Engineer: How does a small protein grip a site that mixes exposed aromatic rings, backbone edges and charged side chains? The target is lipoate-protein ligase from Bacillota.

Target sequence: MTWEWNYGESLPFNFKNSKRFDGGKVEVLLNVKDGIVSGCKIFGDFLGVRDISYVEQLIKGKKYTQADIQDALGSVDIKTYFGNIGQDELVSCFFA

Starting minibinder: SRLKAVEAAIELAKFAIEEFGVEDVDDISASELTEMINYLAKKSPKARKYFEILKEYKKKYGESAVLNLLFRLIRLELERRRAAASQ

Computed backbone of the complex, before any changes:
């Protein structure tokens, strides 16, 4: 009896980055294909009150550019999802 | 219930800290924590009980919710142990 920890898709992630901020650690896993984010998972010990899956879905389908990721994250109330972590800190997790 | 899930996660966090010698939550990736939980559920009937409670939480709140709850609780338990050790 085991816990499977996968997307509904079996595609491997090809980007991984992790940063510690005052408000928490953020770990980002992406699958970037042909310049588009086709998969996104976000983990960490940050203290948001909303389901992080909504943010994961917002990032899917975006161009893998700083401008497009920044715009996607700016479309939501960041603090509700990530607590004391700001938009610029979050964007930095998506780009090594 | 959410209270039962948090209680199960606290106990599973303690098991993980002790079994794997965790000293800092920053040393654990999401994939490593997943492997640790699966290992504990296979080796300990008590840990398996907590694992099964958390599977229901996962169904309700999503795949990342359980790992992020565990990351938070591992950090808090390590802080509690460090505070107790300095008394």
């Amino acid at each position: 009896m085991t816990w499977e920890w996968n997307y509904g898709e079996s595609l491997p992630f090809n980007f991984k980055n992790s940063k510690r901020f005052d408000g928490g650690k953020v770990e980002v896993l992406l699958n970037v294909k042909d310049g588009i984010v086709s998969g996104c998972k976000i983990f960490g010990d940050f203290l948001g009150v909303r389901d992080i899956s909504y943010v994961e879905q917002l990032i899917k389908g975006k161009k893998y550019t700083q401008a497009d990721i920044q715009d996607a994250l700016g479309s939501v109330d960041i603090k509700t999802y990530f607590g004391n972590i700001g938009q610029d800190e979050l964007v930095s997790c998506f780009f090594a | 219930s959410r209270l039962k899930a948090v209680e199960a996660a606290i106990e599973l966090a303690k098991f993980a800290i002790e079994e794997f010698g965790v000293e800092d939550v920053d040393d654990i990736s999401a994939s490593e924590l997943t492997e640790m939980i699966n290992y504990l559920a296979k080796k300990s009937p008590k840990a398996r009980k907590y694992f099964e409670i958390l599977k229901e939480y996962k169904k309700k709140y999503g795949e990342s919710a359980v790992l992020n709850l565990l990351f938070r609780l591992i950090r808090l338990e390590l802080e509690r142990r460090r505070a107790a050790a300095s008394q």

Analyst: Every structure and binding outcome here is computed, not measured. Each candidate is compared with the reference, the best design so far, and only improvements carry forward.

Engineer: Compared with the start, does S64E with V66I improve binding?

Analyst: No, predicted binding is on a par. Binder Glu64 gains a salt bridge to target Lys41, but trades serine's hydrogen bond to target Glu56 for a like-charge encounter, so the effects may cancel. Binder Ile66 newly touches target Trp5.

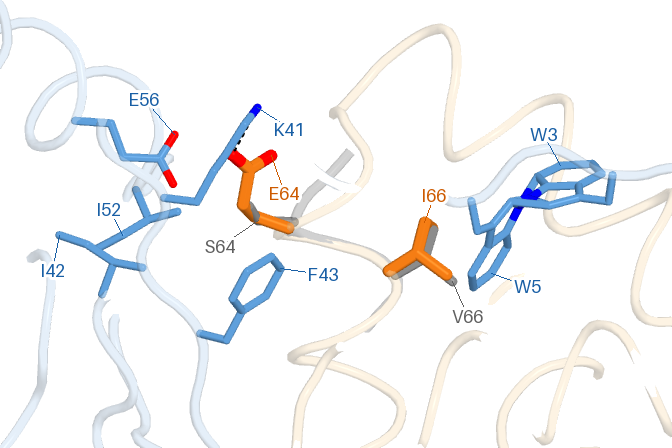
S64E and V66I near target Trp5, Lys41 and Glu56, with old side chains gray, new ones orange and target residues blue. In every panel, a dashed line is a polar contact in that particular model; a bond that most other predictions lack is treated as absent in the text.

Engineer: Do F51H, E52F and N68L strengthen the hold?

Analyst: No, predicted binding gets far weaker. In the reference, binder Phe51 rests on target Trp3, and binder Asn68 hydrogen-bonds to the target's Gly44 backbone. Leucine cannot make that bond, a possible cause, but no reliable arrangement emerges.

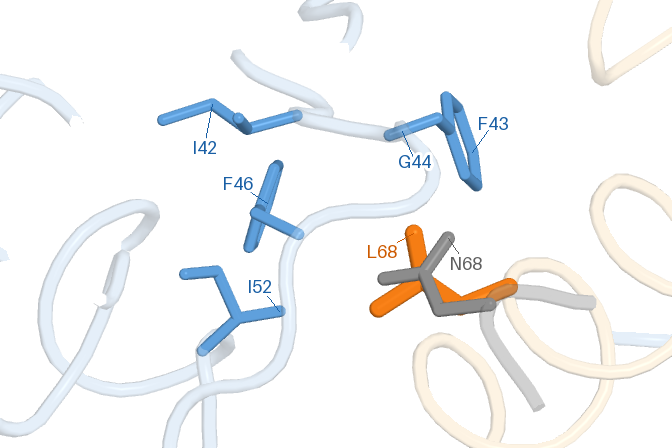
N68L beside target Phe43 and Gly44.

Engineer: What's the verdict on D26G, Y61R and F71R?

Analyst: Unfavourable, with much weaker predicted binding and no dependable placement. Glycine cannot keep binder Asp26's salt bridge to target Arg20, and the binder loses the Phe71 ring covering target Gly44 and Asp45. Either could matter.

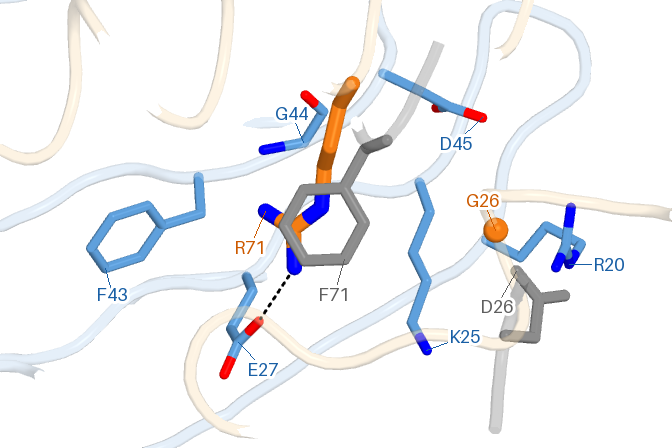
D26G and F71R near target Arg20, Gly44 and Asp45.

Engineer: Assume E63K, N68D and R75Q are introduced. Is binding predicted to drop?

Analyst: Yes, sharply, leaving the geometry uncertain. Glutamine lacks the charge that pairs binder Arg75 with target Asp45, while binder Asp68 would bring negative charge near that acid.

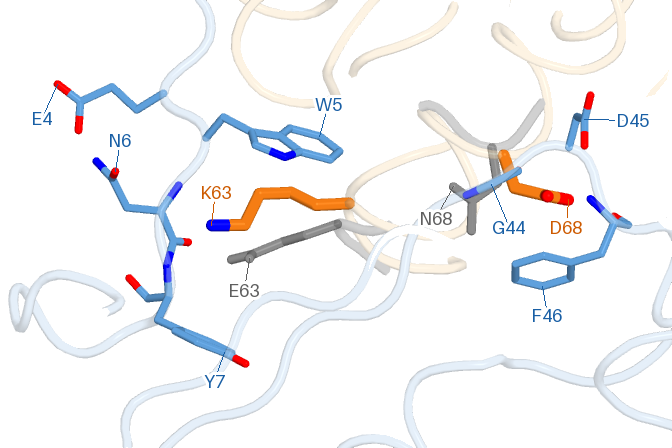
N68D and E63K overlaid on the reference pose, near target Trp5, Gly44 and Asp45.

Engineer: Are F51S, E63W and V66F an upgrade?

Analyst: Yes, a predicted upgrade, and the new reference. Binder Trp63 lies against target Trp3 and Tyr7, whereas glutamate touches target Trp5. Binder Ser51 gives up target Trp3, and binder Phe66 has no lasting contact. Aromatic packing may help, as may new backbone hydrogen bonds from binder Val25 and Ser31 to target Lys25 and Tyr7, respectively.

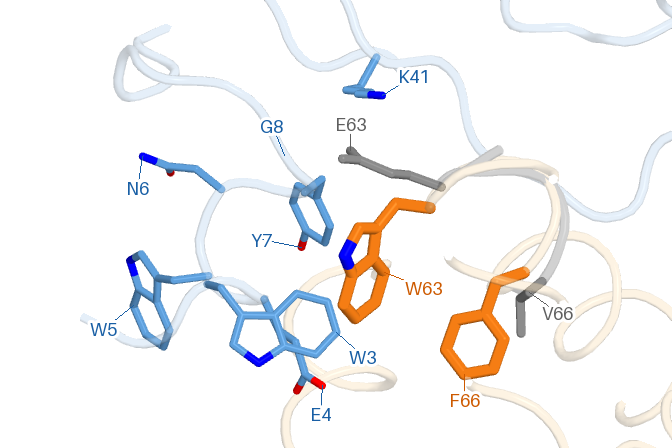
E63W and V66F near target Trp3, Trp5 and Tyr7.

Engineer: Against this reference, do A30I, S31N and R75Y improve binding?

Analyst: No, predicted binding declines steeply, without a trustworthy complex. Binder Ala30 and Ser31 make backbone hydrogen bonds to target Glu27 and Tyr7, which larger side chains might disturb. Tyrosine also cannot form binder Arg75's salt bridge.

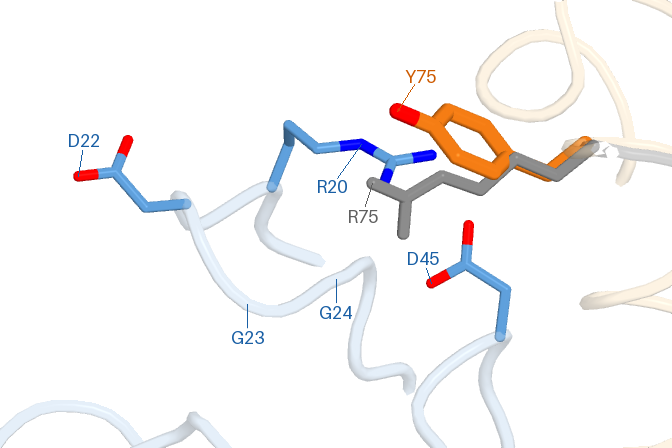
R75Y near target Arg20 and Asp45.

Engineer: Do V25I and L67V tighten the grip?

Analyst: No, modelled binding gets weaker. Binder Ile25 keeps the backbone bond to target Lys25. Binder Leu67 spans target Tyr7 and Phe43, but the shorter valine reaches only the latter, plausibly loosening the packing. Binder Ser31's backbone bond also disappears.

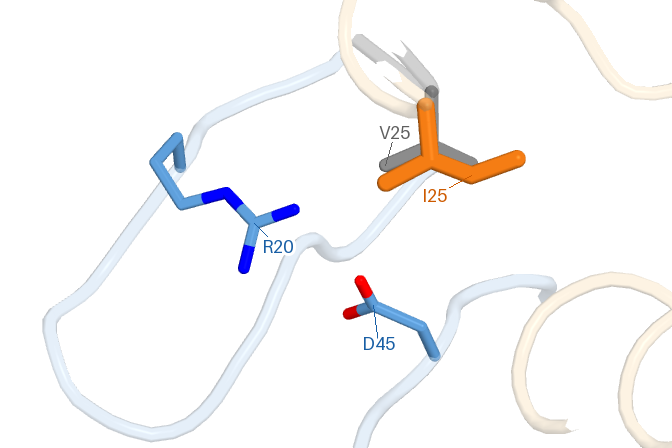
V25I near target Arg20 and Asp45.

Engineer: What's the verdict on Y61L with S64R?

Analyst: Unfavourable, with far weaker predicted binding. Binder Arg64 replaces serine's hydrogen bond with salt bridges to target Asp51 and Glu56. Binder Leu61 loses a faint contact with target Asp51, and binder Leu67 leaves target Tyr7. These contacts do not readily explain so large a fall.

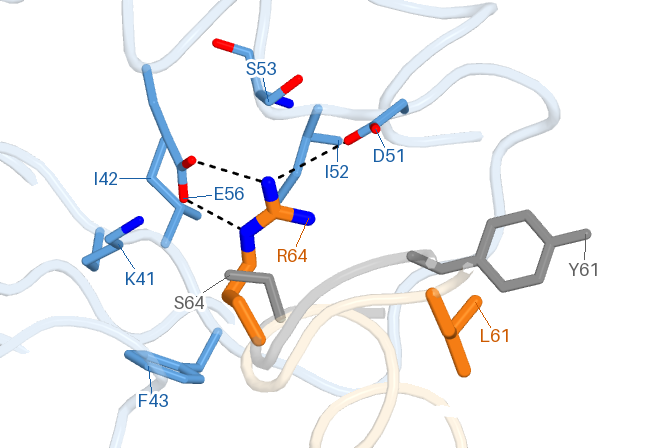
S64R and Y61L near target Asp51, Ile52 and Glu56.

Engineer: Suppose K58T, L67I, R72Y and R75P go in. Is binding expected to fall?

Analyst: Yes, a large fall is predicted, and the binder shifts. Its Thr58 and Ile67 lose target Trp3 and Tyr7, respectively. Replacing its arginines removes a hydrogen bond to the target's Phe46 backbone and the salt bridge to target Asp45. Proline may also distort the helix.

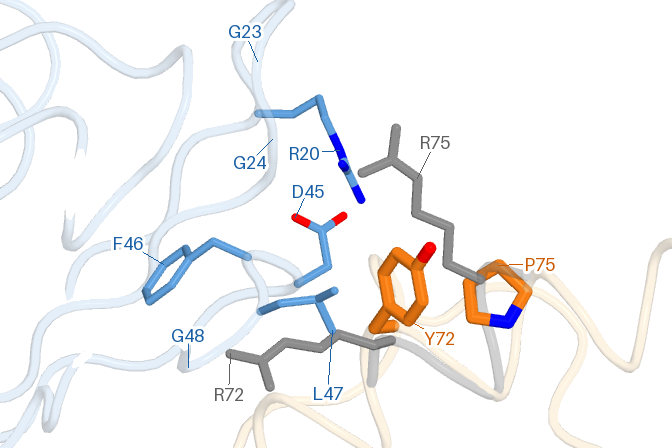
R72Y and R75P near target Asp45, Phe46 and Leu47.

Engineer: Are D26W, L67F and R72Y an upgrade?

Analyst: No, a major predicted downgrade. Binder Trp26 spreads over target Ser18, Lys19, Arg20 and Lys25 but forfeits aspartate's salt bridge, although binder Asp24 forms one instead. Binder Phe67 keeps leucine's partners, while binder Tyr72 loses the bond to target Phe46. Added packing may not repay the polar losses.

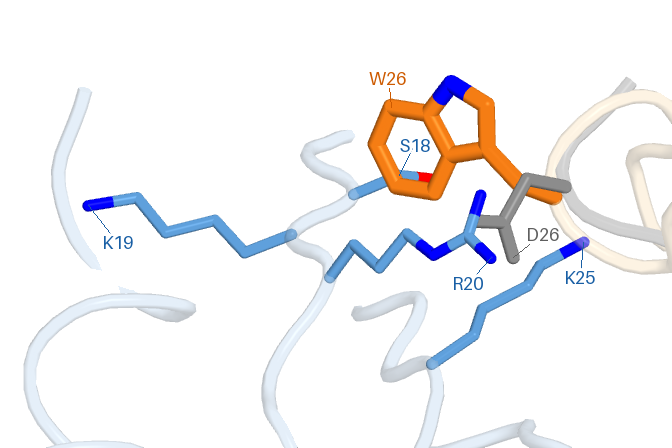
D26W beside target Ser18, Lys19, Arg20 and Lys25.

Engineer: Does the candidate with E32D, S51F, Y61H and W63S bind better than the reference?

Analyst: Yes, predicted binding improves, making this the reference. Binder Phe51 regains target Trp3, and binder His61 hydrogen-bonds to target Asp51, which tyrosine only grazes. Binder Ser63 exchanges tryptophan's packing for contact with target Trp5 and a hydrogen bond to target Lys41. Binder Asp32 has no stable partner. Better polar pairing may contribute, but no substitution is isolated.

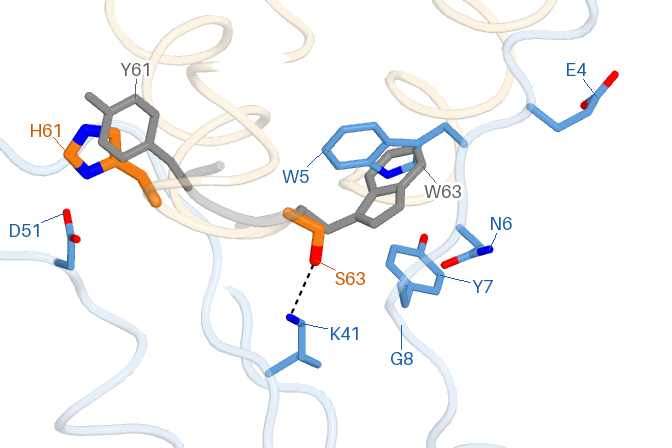
W63S and Y61H near target Trp5, Lys41 and Asp51.

Engineer: Do A30L and E52R strengthen binding?

Analyst: No, it is predicted to weaken greatly. Binder Leu30 gains target Leu29 and Lys41 but leaves target Tyr7, and binder Arg52 loses a glancing contact with target Trp3. Binder Ser31 and Asn38 lose their bonds to the target backbone, suggesting that leucine's bulk disturbs a close fit.

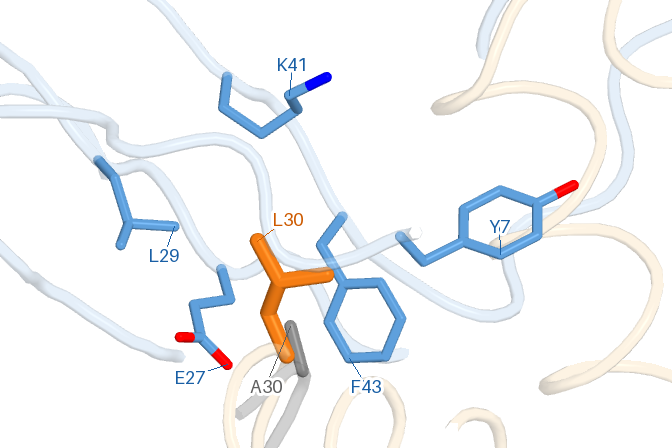
A30L among target Tyr7, Leu29, Lys41 and Phe43.

Engineer: What's the verdict on N68K with R75M?

Analyst: Strongly unfavourable for predicted binding, with no convincing docked structure. Binder Asn68 bonds to the backbone of target Ile42 and Gly44, a fit lysine probably cannot copy. Methionine also removes the charge facing target Asp45.

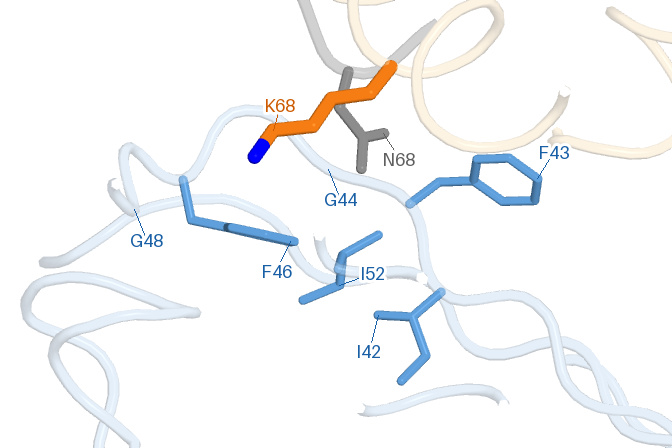
N68K near target Ile42, Phe43 and Gly44.

Engineer: With N38D, K58F and N68D, is binding predicted to drop?

Analyst: Yes, heavily, and placement is unresolved. Both binder asparagines bond to the target backbone, and aspartate lacks their hydrogen-bond donor, a plausible cause. Replacing binder Lys58, which lies on target Trp5, may also matter.

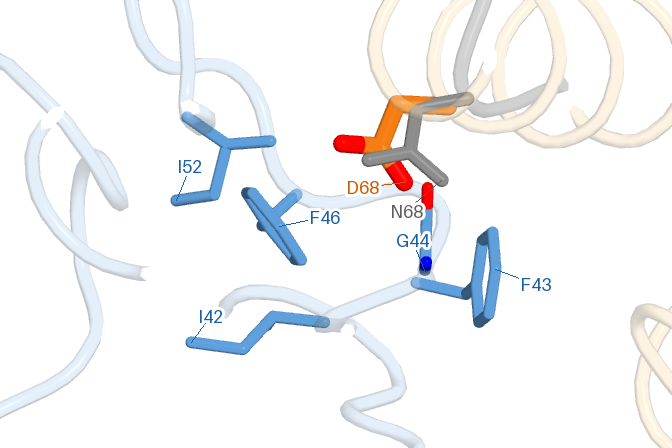
N68D overlaid on the reference pose, near target Ile42 and Gly44.

Engineer: Is F66Y with L67F an upgrade?

Analyst: No, a large predicted downgrade. Binder Tyr66 loses phenylalanine's contact with target Trp5, while binder Phe67 meets target Tyr7 and Phe43 instead of Trp5 and Phe43. Binder Phe51 also leaves target Trp3, suggesting wider disruption along this aromatic stretch.

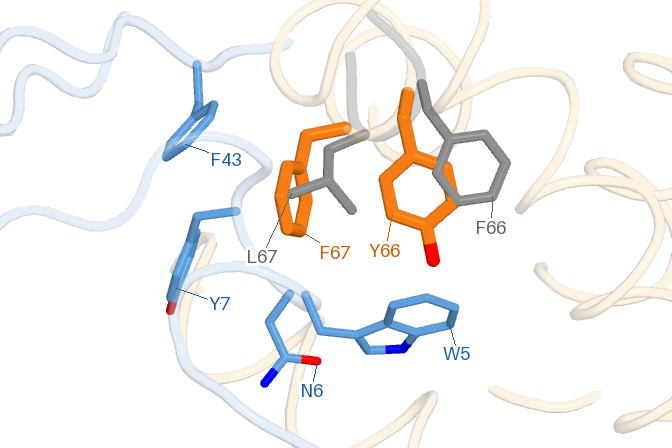
F66Y and L67F near target Trp5, Tyr7 and Phe43.

Engineer: Compared with the reference, do F66I, N68S, F71M and R72H improve binding?

Analyst: No, computed binding declines severely, without a reliable structure. Binder Asn68, Phe71 and Arg72 together cover target Ile42 through Leu47. Serine and histidine may be too short to preserve the hydrogen bonds there.

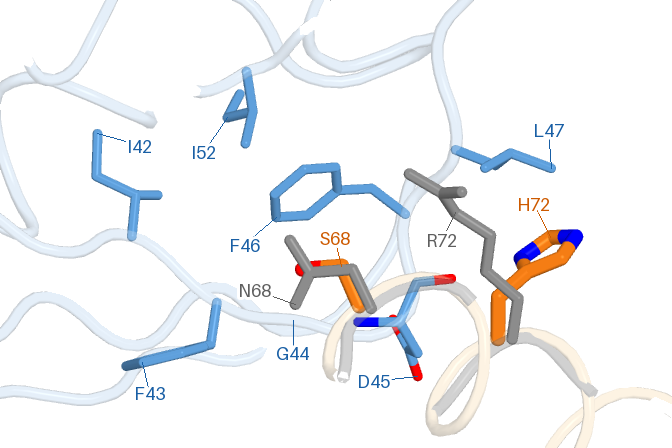
N68S and R72H near target Gly44, Asp45 and Phe46.

Engineer: Does F66V with L67F strengthen the hold?

Analyst: Yes, predicted binding strengthens, and both carry forward. Binder Val66 keeps target Trp5, while binder Phe67 adds target Tyr7 to leucine's partners, Trp5 and Phe43. This candidate differs from F66Y with L67F only at binder position 66, so valine is favoured over tyrosine there, perhaps because it leaves the neighbouring ring room.

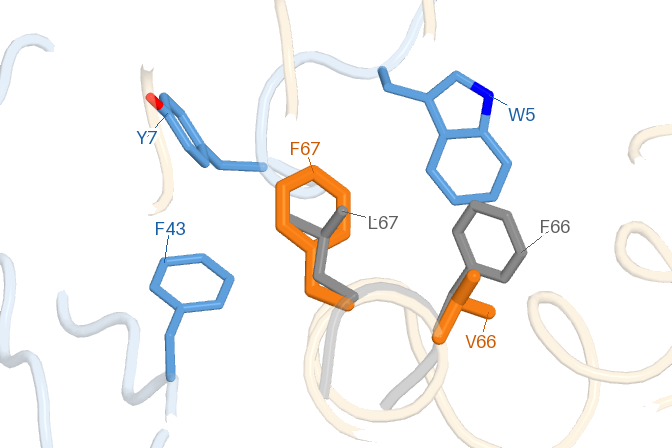
F66V and L67F near target Trp5, Tyr7 and Phe43.

Engineer: Which design is best overall?

Analyst: That one, predicted to bind far better than the start, with a confidently modelled interface. Its net substitutions are E32D, Y61H, E63S and L67F.

Final sequence: SRLKAVEAAIELAKFAIEEFGVEDVDDISASDLTEMINYLAKKSPKARKYFEILKEYKKKHGSSAVFNLLFRLIRLELERRRAAASQ

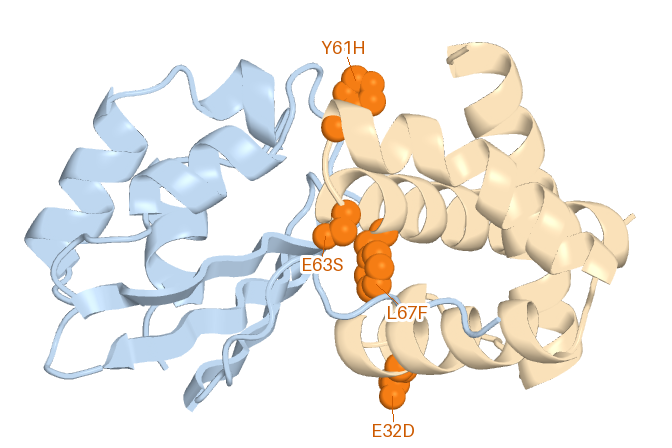
The final complex, with the target pale blue, the binder pale orange and side chains differing from the start as orange spheres.

Engineer: What does this target want from a binder?

Analyst: The predictions favour hydrophobic cover for its aromatic rings: binder Phe51 on target Trp3 and Trp5, and binder Phe67, beside a compact Val66, across target Trp5, Tyr7 and Phe43. They also favour a small binder Ala30 where the backbones meet, and modest polar side chains at binder positions 61, 63 and 64, facing target Asp51, Lys41 and Glu56.

Every improved design keeps binder Asn68 and Arg72 for bonds to the target backbone, binder Phe71 over target Gly44, and binder Asp26 and Arg75 for salt bridges to target Arg20 and Asp45. Because substitutions come in groups, these individual roles are inferences. On the binder, the predictions discourage bulk at 30, arginine at 64, tyrosine at 66 beside Phe67, beta-branching at 67, and trading backbone hydrogen bonds for extra packing.